Designing a minibinder against a thioredoxin family protein

The target is a thioredoxin family protein from Actinomycetota.

Target sequence: MDQASDISKSVTLLYFDDCPNWAEAAGHLATLADEDPGLVVSHIQVNTSEEAVRVGFRGSPSFIVDVDGTGVDPFADADAPVGLSCRVYETPDGMAGSPTLEQLRAALALG

Starting binder sequence: NLLKEKTEKMVQIFKKDRKLYNKWKKFIAISLNLYEQGQIKIMIKQIKNVLEMMKEQGGKEIYELLKDEKIEEKDAEEYKEMFKALLEVGKQ

The predicted pose of the binder on its target:
């Protein structure tokens, strides 16, 4: 059964332009897309507090992974506040403004 | 000064409500880190955005304390000191 290999993986980078760390995240996703032609990457800017609430934006950058039509933030804390803010990630090198390349690879289940 | 007095009140609010503190402590830490990186404009915007979040997502009493502050870049060192004091709540 080739079902898993036939399913495109989609990730959307949600960002607030004033937080500078989204560029690193975009670079990581571009690298992963070069490695895996089945990965589709989109960028969506979040511009207003109302939009942030509507889409559940928990800070810039955020990542929404779409598997079978369901969008999931693989880094989400269930009780984290929503809004136009900067986000931090725990990485092996400490707190940072973007996940590492390897954290994103794992979160997207790329192999 | 007036922000220092408000900071003392915020410390007491967070000491009495650990769940509220845990909800917002990452944003407090982010704001101090932004200051230490020299990203003052972003820190100021972050403070304003977080206050609006607190209005609806827990922390309305904090919002009410700060809603009339002008929150400007010229006051950045005072906000840095506020964040340092608030982070001490997590050290017990």
């Amino acid at each position: 059964m080739d079902q898993a290999s036939d399913i495109s993986k989609s990730v959307t980078l949600l960002y607030f332009d004033d937080c500078p760390n989204w560029a690193e995240a975009a670079g990581h996703l571009a690298t992963l897309a070069d490695e895996d032609p089945g990965l589709v990457v989109s960028h969506i800017q979040v511009n207003t507090s109302e939009e942030a609430v509507r889409v559940g934006f928990r800070g810039s950058p955020s990542f929404i992974v779409d598997v079978d039509g369901t969008g999931v933030d693989p880094f989400a804390d269930a009780d984290a506040p929503v809004g136009l803010s900067c986000r931090v990630y725990e990485t092996p090198d400490g707190m940072a403004g973007s996940p590492t390349l390897e954290q994103l690879r794992a979160a997207l289940a790329l192999g | 000064n007036l922000l220092k007095e408000k900071t003392e009140k915020m410390v007491q609010i967070f000491k009495k409500d650990r769940k509220l503190y845990n909800k917002w402590k990452k944003f407090i830490a982010i704001s101090l880190n932004l200051y230490e990186q020299g990203q003052i404009k972003i820190m100021i915007k972050q403070i304003k955005n977080v206050l609006e979040m607190m209005k609806e997502q827990g922390g309305k009493e904090i919002y009410e304390l700060l809603k009339d502050e002008k929150i400007e870049e010229k006051d950045a060192e005072e906000y840095k000191e506020m964040f340092k004091a608030l982070l001490e709540v997590g050290k017990q």

None of these binders has been made or assayed, so every structure and every effect on binding described here is a computed prediction.

The first variant carries Ile30→Ala, in the binder's second helix, and is predicted to bind better than the start. Isoleucine rests against the target's Val88, while the smaller alanine meets its neighbour Arg87. Other binder residues also gain partners on the target: Lys26 reaches Glu90, Leu34 meets Cys86, and Gln37 forms a hydrogen bond with Asn21. Trimming the branched side chain may let the helix settle more comfortably against this loop. The variant becomes the running best.

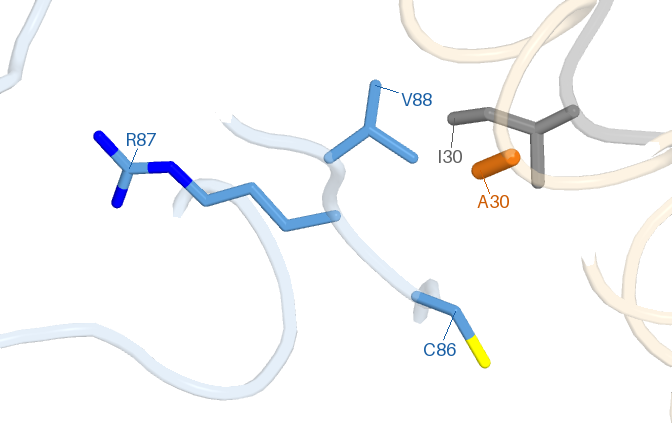
Ile30→Ala beside the target's Cys86, Arg87 and Val88, with the old side chain in gray, the new one in orange and target residues in blue. In every panel, a dashed line is a polar contact in that particular model; only those that persist from model to model count as bonds in the text.

Asn49→Ile, in the third helix, ranks lower than the running best. Asparagine both touches the target's Leu84 and hydrogen-bonds to its backbone. Isoleucine lies against Leu84 and Ser85, but its hydrocarbon side chain cannot make that bond. The binder's Ile42 also loses contact with target Asp18, and its Gln46 with target Ser85. Nonpolar contact seems a poor exchange for the backbone bond, and Asn49 stays.

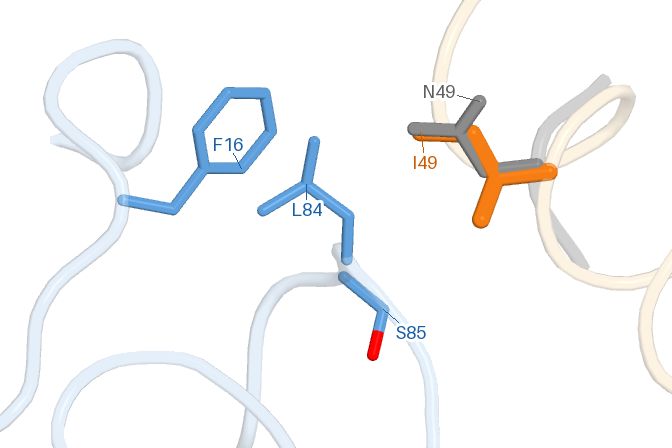
Asn49→Ile with the target's Phe16, Leu84 and Ser85.

With Gln46→Tyr, one turn earlier on that helix, the design is predicted to bind far worse. Glutamine fits against the target's Ser85 and Cys86 and hydrogen-bonds to the Cys86 backbone. The tyrosine variant has no reliably modelled position on the target, so its contacts are unknown. A large, rigid ring probably cannot stand in for an amide so close to the target's main chain.

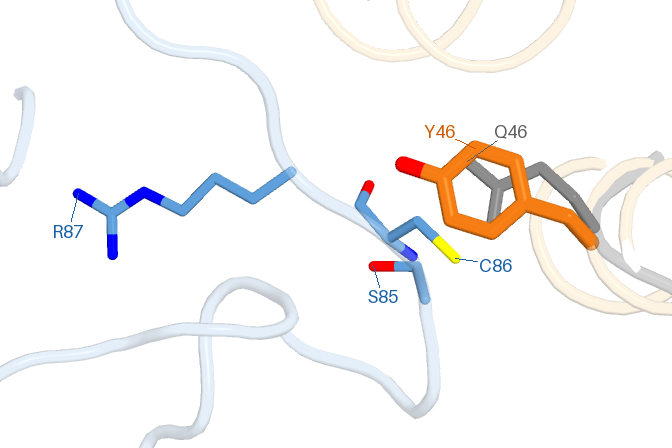
Gln46→Tyr laid onto the earlier design's pose, near target residues Ser85, Cys86 and Arg87.

Met53→Glu, farther along the third helix, ranks far lower. Methionine stretches across the target's Pro81, Val82 and Gly83, a largely nonpolar run of loop that suits a flexible, oily side chain. With glutamate, the arrangement of the complex becomes uncertain. One likely cost is taking a charged group out of water with nothing on this patch to balance it.

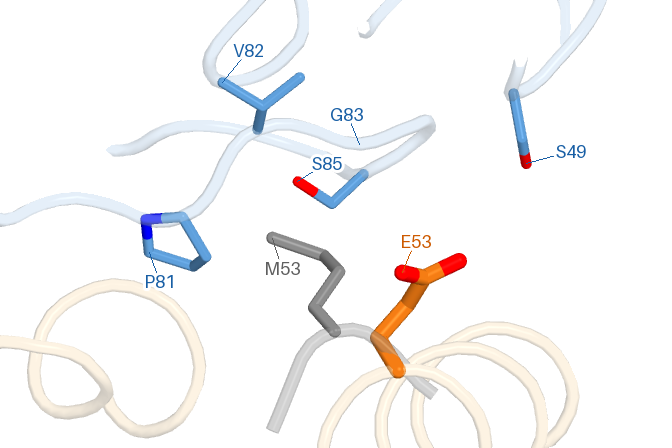
Met53→Glu and the target's Pro81, Val82, Gly83 and Ser85.

Gln57→Glu, in the binder loop after the third helix, is predicted to bind much worse. Glutamine touches the target's Pro81 and Val82 and hydrogen-bonds to the Val82 backbone, whereas no dependable binding mode emerges with glutamate. The two side chains are almost the same shape, which points to chemistry as the cause. Glutamate adds a negative charge and lacks the amide hydrogens that can be donated to a backbone carbonyl.

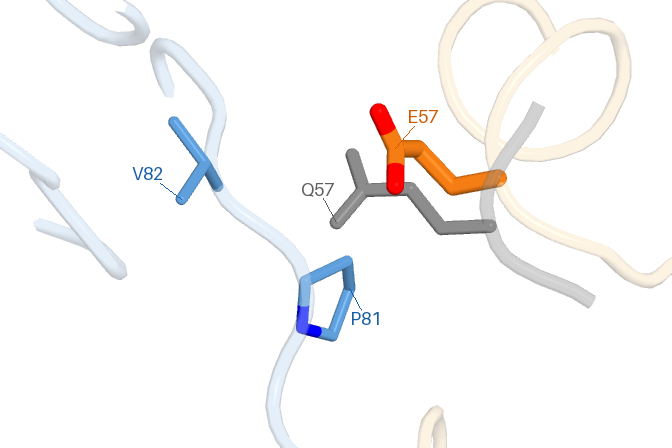
Gln57→Glu next to the target's Pro81 and Val82.

The double mutation Gln37→Met/Gln57→Ile ranks far below the running best. It replaces two hydrogen-bonding residues with nonpolar ones: Gln37, on the second helix, bonds to the target's Asn21, and Gln57 to the backbone of target Val82. The variant cannot be placed on the target with confidence. Losing the bond at position 57 would fit the glutamate result, but the effects of these two mutations cannot be separated, and neither is kept.

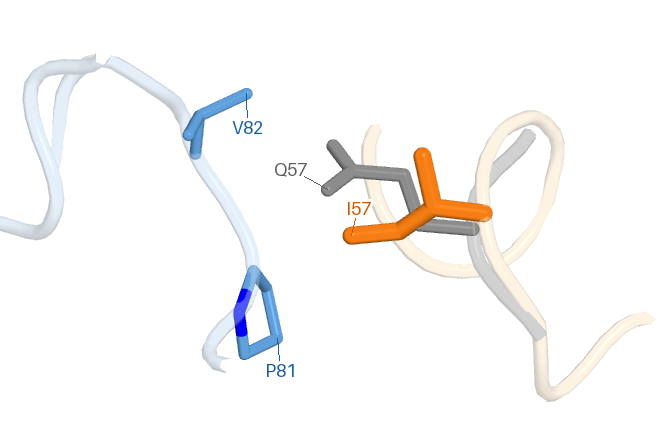
Gln57→Ile superimposed on the earlier design's pose, with target residues Pro81 and Val82.

Gln37→Asn leaves predicted binding about the same. The shorter amide gives up the hydrogen bond to the target's Asn21 and finds no lasting partner. Meanwhile the binder's Gln39 picks up target Pro20, and its Lys26 drops a contact with target Val88. The Asn21 bond therefore looks dispensable, or at least easy to offset. The running best keeps Gln37.

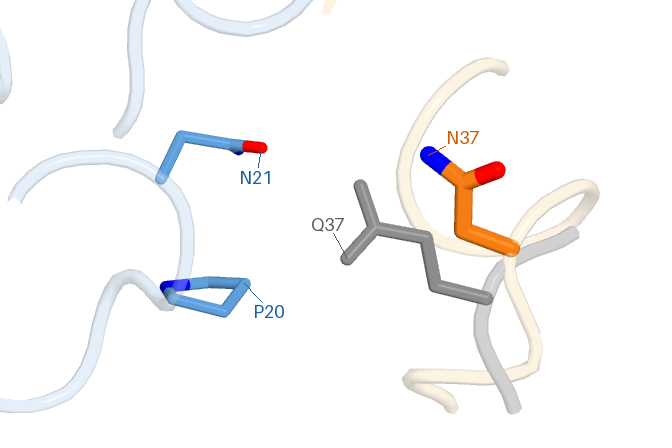
Gln37→Asn near the target's Pro20 and Asn21.

Ala30→Ile/Ile42→His is predicted to bind worse. The restored isoleucine at position 30 touches the target's Cys86 and Val88 in place of Arg87. On the third helix, histidine keeps Ile42's contact with target Asp18, adds a hydrogen bond to its backbone and reaches target Pro20. The binder's Gln39 and Lys45 gain contacts with Pro20 and Asp18 respectively, while its Gln37 loses the bond to target Asn21. Added contacts evidently do not guarantee a higher rank. The first variant makes Ile30 a plausible culprit, though the effect of His42 alone is unknown. Both mutations are dropped.

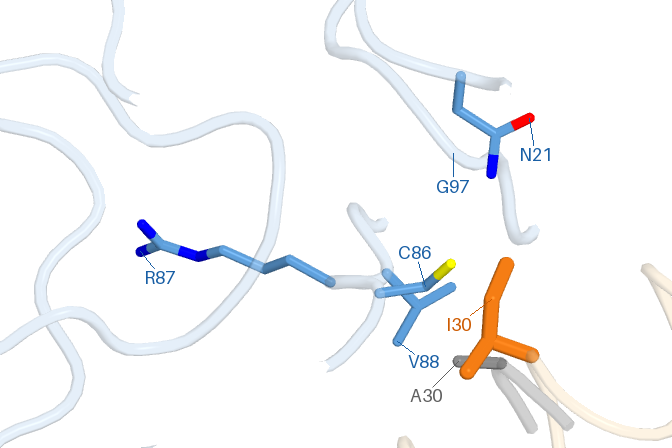
Ala30→Ile among the target's Asn21, Cys86, Arg87, Val88 and Gly97.

Phe27→Tyr, in the second helix, ranks higher. The ring still lies on the target's Pro81 and Ser85, and the side chain now also touches target Arg58 and hydrogen-bonds to the backbones of Arg58 and Pro81. Elsewhere, binder Met53 gains target Ser85, and binder Gln37 lets go of target Asn21. The benefit plausibly comes from adding a hydroxyl within reach of the target's main chain while preserving the ring's fit. Tyr27 joins Ala30 in the running best.

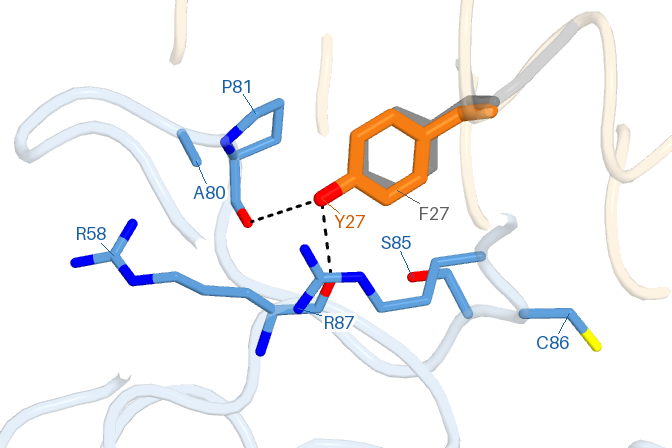
Phe27→Tyr with target residues including Arg58, Pro81 and Ser85.

Leu34→Gln, two turns along the same helix, is predicted to bind far worse. Leucine spans the target's Pro20 and Cys86, which lie far apart in sequence. Glutamine retains only Cys86, and the binder's Met53 loses its contact with target Ser85. Proline and cysteine offer a mostly nonpolar surface, which a leucine probably covers much better than a water-loving amide does.

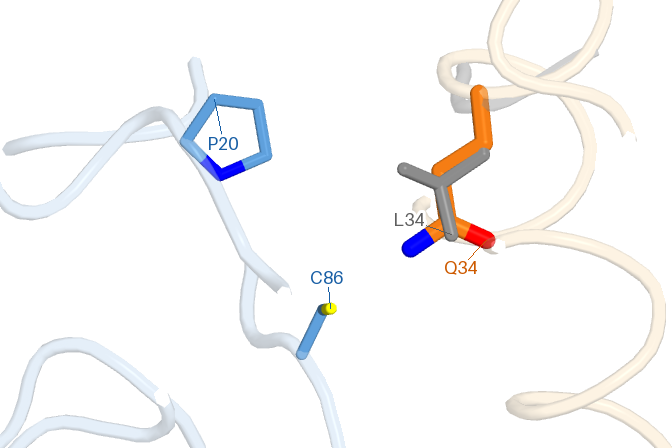
Leu34→Gln beside the target's Pro20 and Cys86.

The pair Ala30→Glu/Leu34→Trp ranks much lower than the running best, in which Ala30 sits against the target's Cys86 and Arg87 and Leu34 against its Pro20 and Cys86. The variant puts a charge and a very large ring on successive turns of the helix, and no trustworthy complex results. Crowding around Cys86 is a reasonable guess, but this pair alone does not show which mutation is responsible.

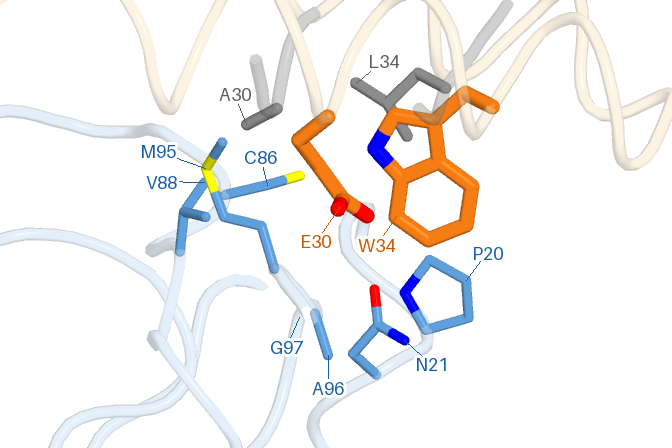
Ala30→Glu/Leu34→Trp with target residues including Pro20, Asn21, Cys86 and Val88.

Lys15→Glu, in the first helix, makes no appreciable difference to the ranking. Neither side chain has a steady contact with the target, which probably explains why even a reversal of charge is tolerated here. The running best retains Lys15.

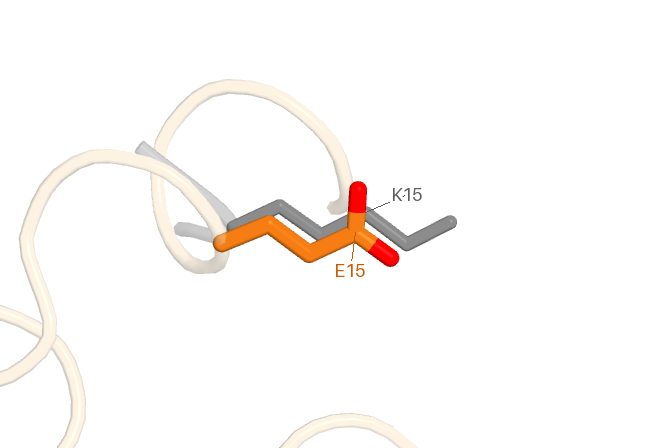
Lys15→Glu, with no target residue close enough to be drawn.

On its own, Ala30→Glu is predicted to bind far worse. Glutamate keeps alanine's contact with the target's Cys86 but loses Arg87, despite their opposite charges. The binder's Leu34 also comes away from Cys86, and a salt bridge gained between binder Lys26 and target Asp77 does not rescue the variant. A long, charged side chain seems to disrupt a close fit. This mutation could thus be enough to account for the earlier result with Trp34, whose own effect remains unknown.

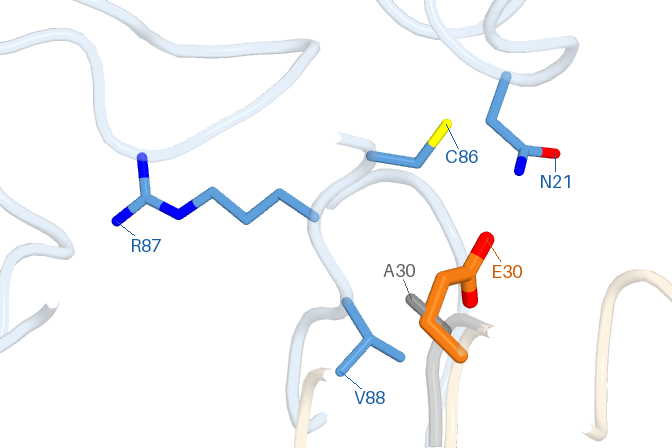
Ala30→Glu facing the target's Asn21, Cys86, Arg87 and Val88.

Lys23→Leu/Ala30→Gly, both in the second helix, ranks far lower. Lys23 leans on the target's Pro81 and Ala30 on its Cys86 and Arg87, but the variant's placement is too uncertain to give new contacts. Glycine removes the methyl group and tends to loosen helices, while leucine swaps a flexible, charged side chain for a branched, nonpolar one. Either change could contribute.

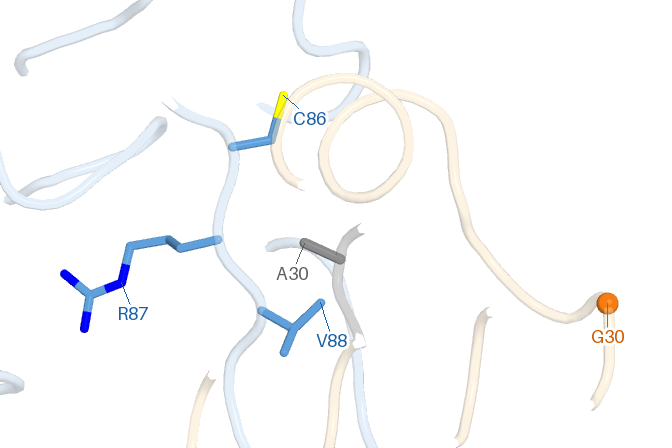
Ala30→Gly laid onto the earlier design's pose, beside target residues Cys86, Arg87 and Val88.

Predicted binding is much worse with Ala30→Trp/Gln57→Ile, for which no convincing docked structure appears. Tryptophan puts the largest side chain where a methyl group meets the target's Cys86 and Arg87, and isoleucine cannot supply glutamine's hydrogen bond to the backbone of target Val82. Single mutations have shown both positions to be sensitive, so the loss cannot be pinned on either one.

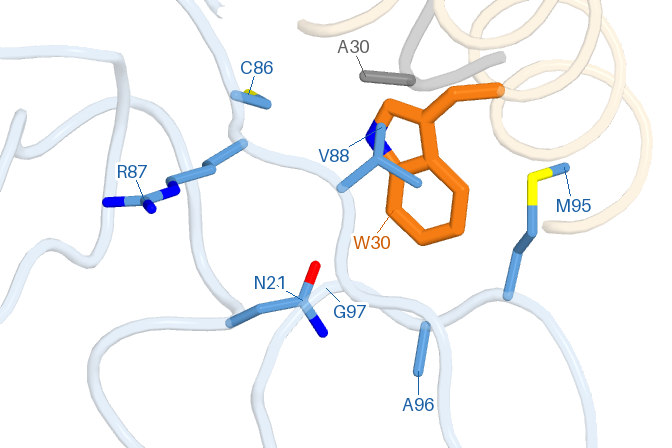
Ala30→Trp with target residues including Cys86, Arg87, Val88 and Ala96.

Tyr27→Asn/Asn33→Phe, both in the second helix, is predicted to bind better. Asn27 gives up tyrosine's hydrogen bonds to the target's Arg58 and Pro81 and only grazes Pro81 and Ser85. Position 33 goes the other way: asparagine scarcely reaches target Asn21 and Val88, whereas phenylalanine lies against Val88, Ala96 and Gly97. The binder's Ala30 gains Val88 too, while its Lys26 loses target Val88 and Glu90 and its Met53 loses target Ser85. Covering the new nonpolar patch may outweigh the lost bonds, although neither mutation is tested alone. Both pass into the running best.

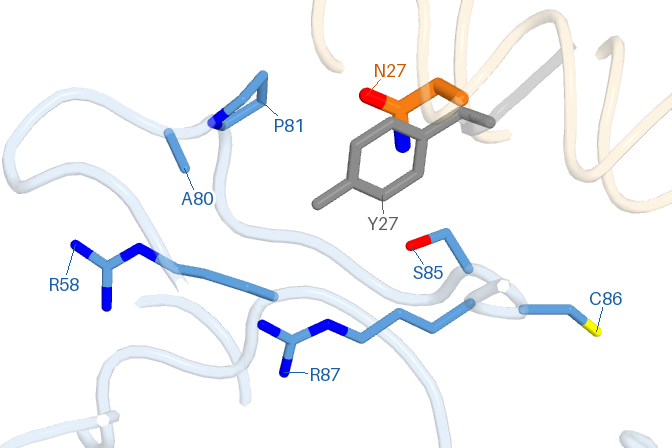
Tyr27→Asn with target residues including Arg58, Pro81 and Ser85.

Met53→Val ranks far lower. Methionine lies along the target's Pro81, Val82 and Gly83, but valine only brushes these residues and Leu84. Together with the glutamate variant, this suggests that the position needs length as well as nonpolar character. Valine is also less comfortable in a helix, which may add to the cost. Met53 stays.

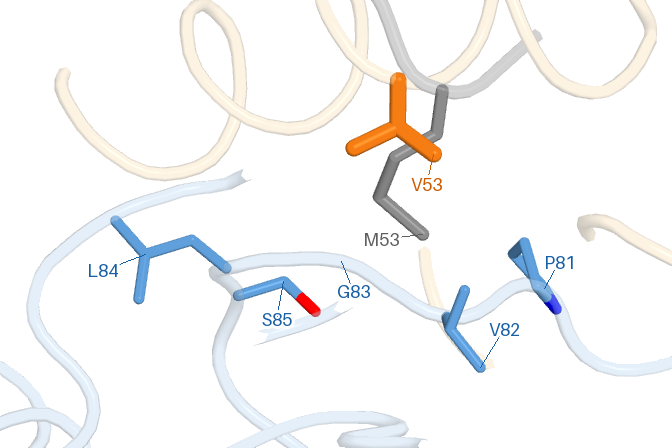
Met53→Val alongside the target loop from Pro81 to Ser85.

Phe33→Leu ranks about level with the running best. Leucine keeps the target's Val88 and Ala96 but falls short of Gly97. Nearby contacts shuffle: binder Lys26 regains target Val88, binder Ala30 loses target Arg87 and Val88, and binder Met53 trades target Val82 for Ser85. A sizeable nonpolar side chain appears to serve here whether or not it is aromatic. Phe33 is retained.

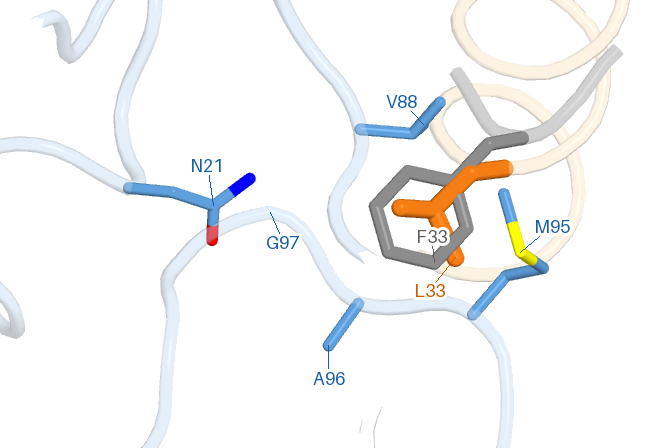
Phe33→Leu near the target's Asn21, Val88, Met95, Ala96 and Gly97.

Gln46→Asn, in the third helix, is predicted to bind better. Asparagine preserves the contact with the target's Cys86 and the hydrogen bond to its backbone, while giving up Ser85. Across the interface, the binder's Phe33 gains target Met95, its Ile42 gains target Pro20, and its Met53 gains Ser85. Unlike tyrosine at this position, asparagine keeps the amide, and making the bond with a shorter side chain may draw the surrounding surfaces together. The mutation is carried forward.

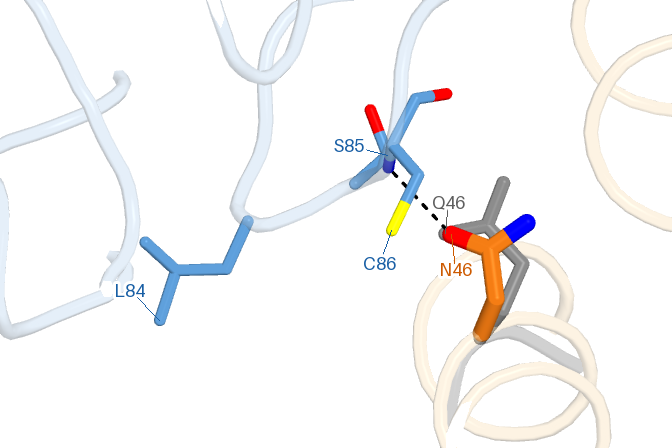
Gln46→Asn with the target's Leu84, Ser85 and Cys86.

That variant is the best design overall. It differs from the start by Phe27→Asn/Ile30→Ala/Asn33→Phe/Gln46→Asn and is predicted to bind far better.

Final binder sequence: NLLKEKTEKMVQIFKKDRKLYNKWKKNIAASLFLYEQGQIKIMIKNIKNVLEMMKEQGGKEIYELLKDEKIEEKDAEEYKEMFKALLEVGKQ

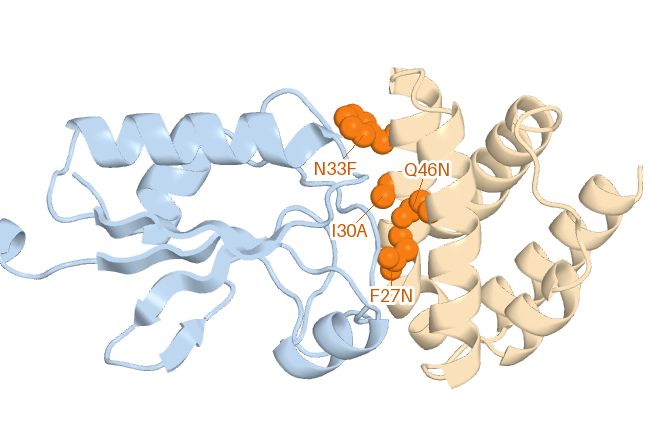
The whole final complex, with the target in pale blue, the binder in pale orange and the side chains that differ from the start as orange spheres.

The predictions favor a binder that follows the target's loop from Pro81 to Val88 and offers amides to its backbone. On the binder, Asn46 bonds to target Cys86, Asn49 to target Leu84 and Gln57 to target Val82, with asparagine preferred over glutamine at position 46. Around those bonds, they favor nonpolar side chains sized to the space: a long methionine at 53 over the target's Pro81 to Gly83, a leucine at 34 against its Cys86, and a small alanine at 30 beside its Val88.

At binder position 33, phenylalanine and leucine rank alike against the target's Val88 and Ala96. Tyrosine outranks phenylalanine at 27, though Asn27 paired with Phe33 ranks higher still. In the final model, the binder's Lys23 and Trp24 also rest on target Pro81, and its Lys26 and Lys45 form salt bridges with target Asp77 and Asp18, but no variant isolates their contributions.

The changes to avoid, according to the predictions, are isoleucine or glutamate at 30, a polar replacement such as glutamine at 34, a short or charged side chain at 53, and loss of the amide at 46, 49 or 57. Positions 15 and 37 look more forgiving, at least of the single mutations tried there.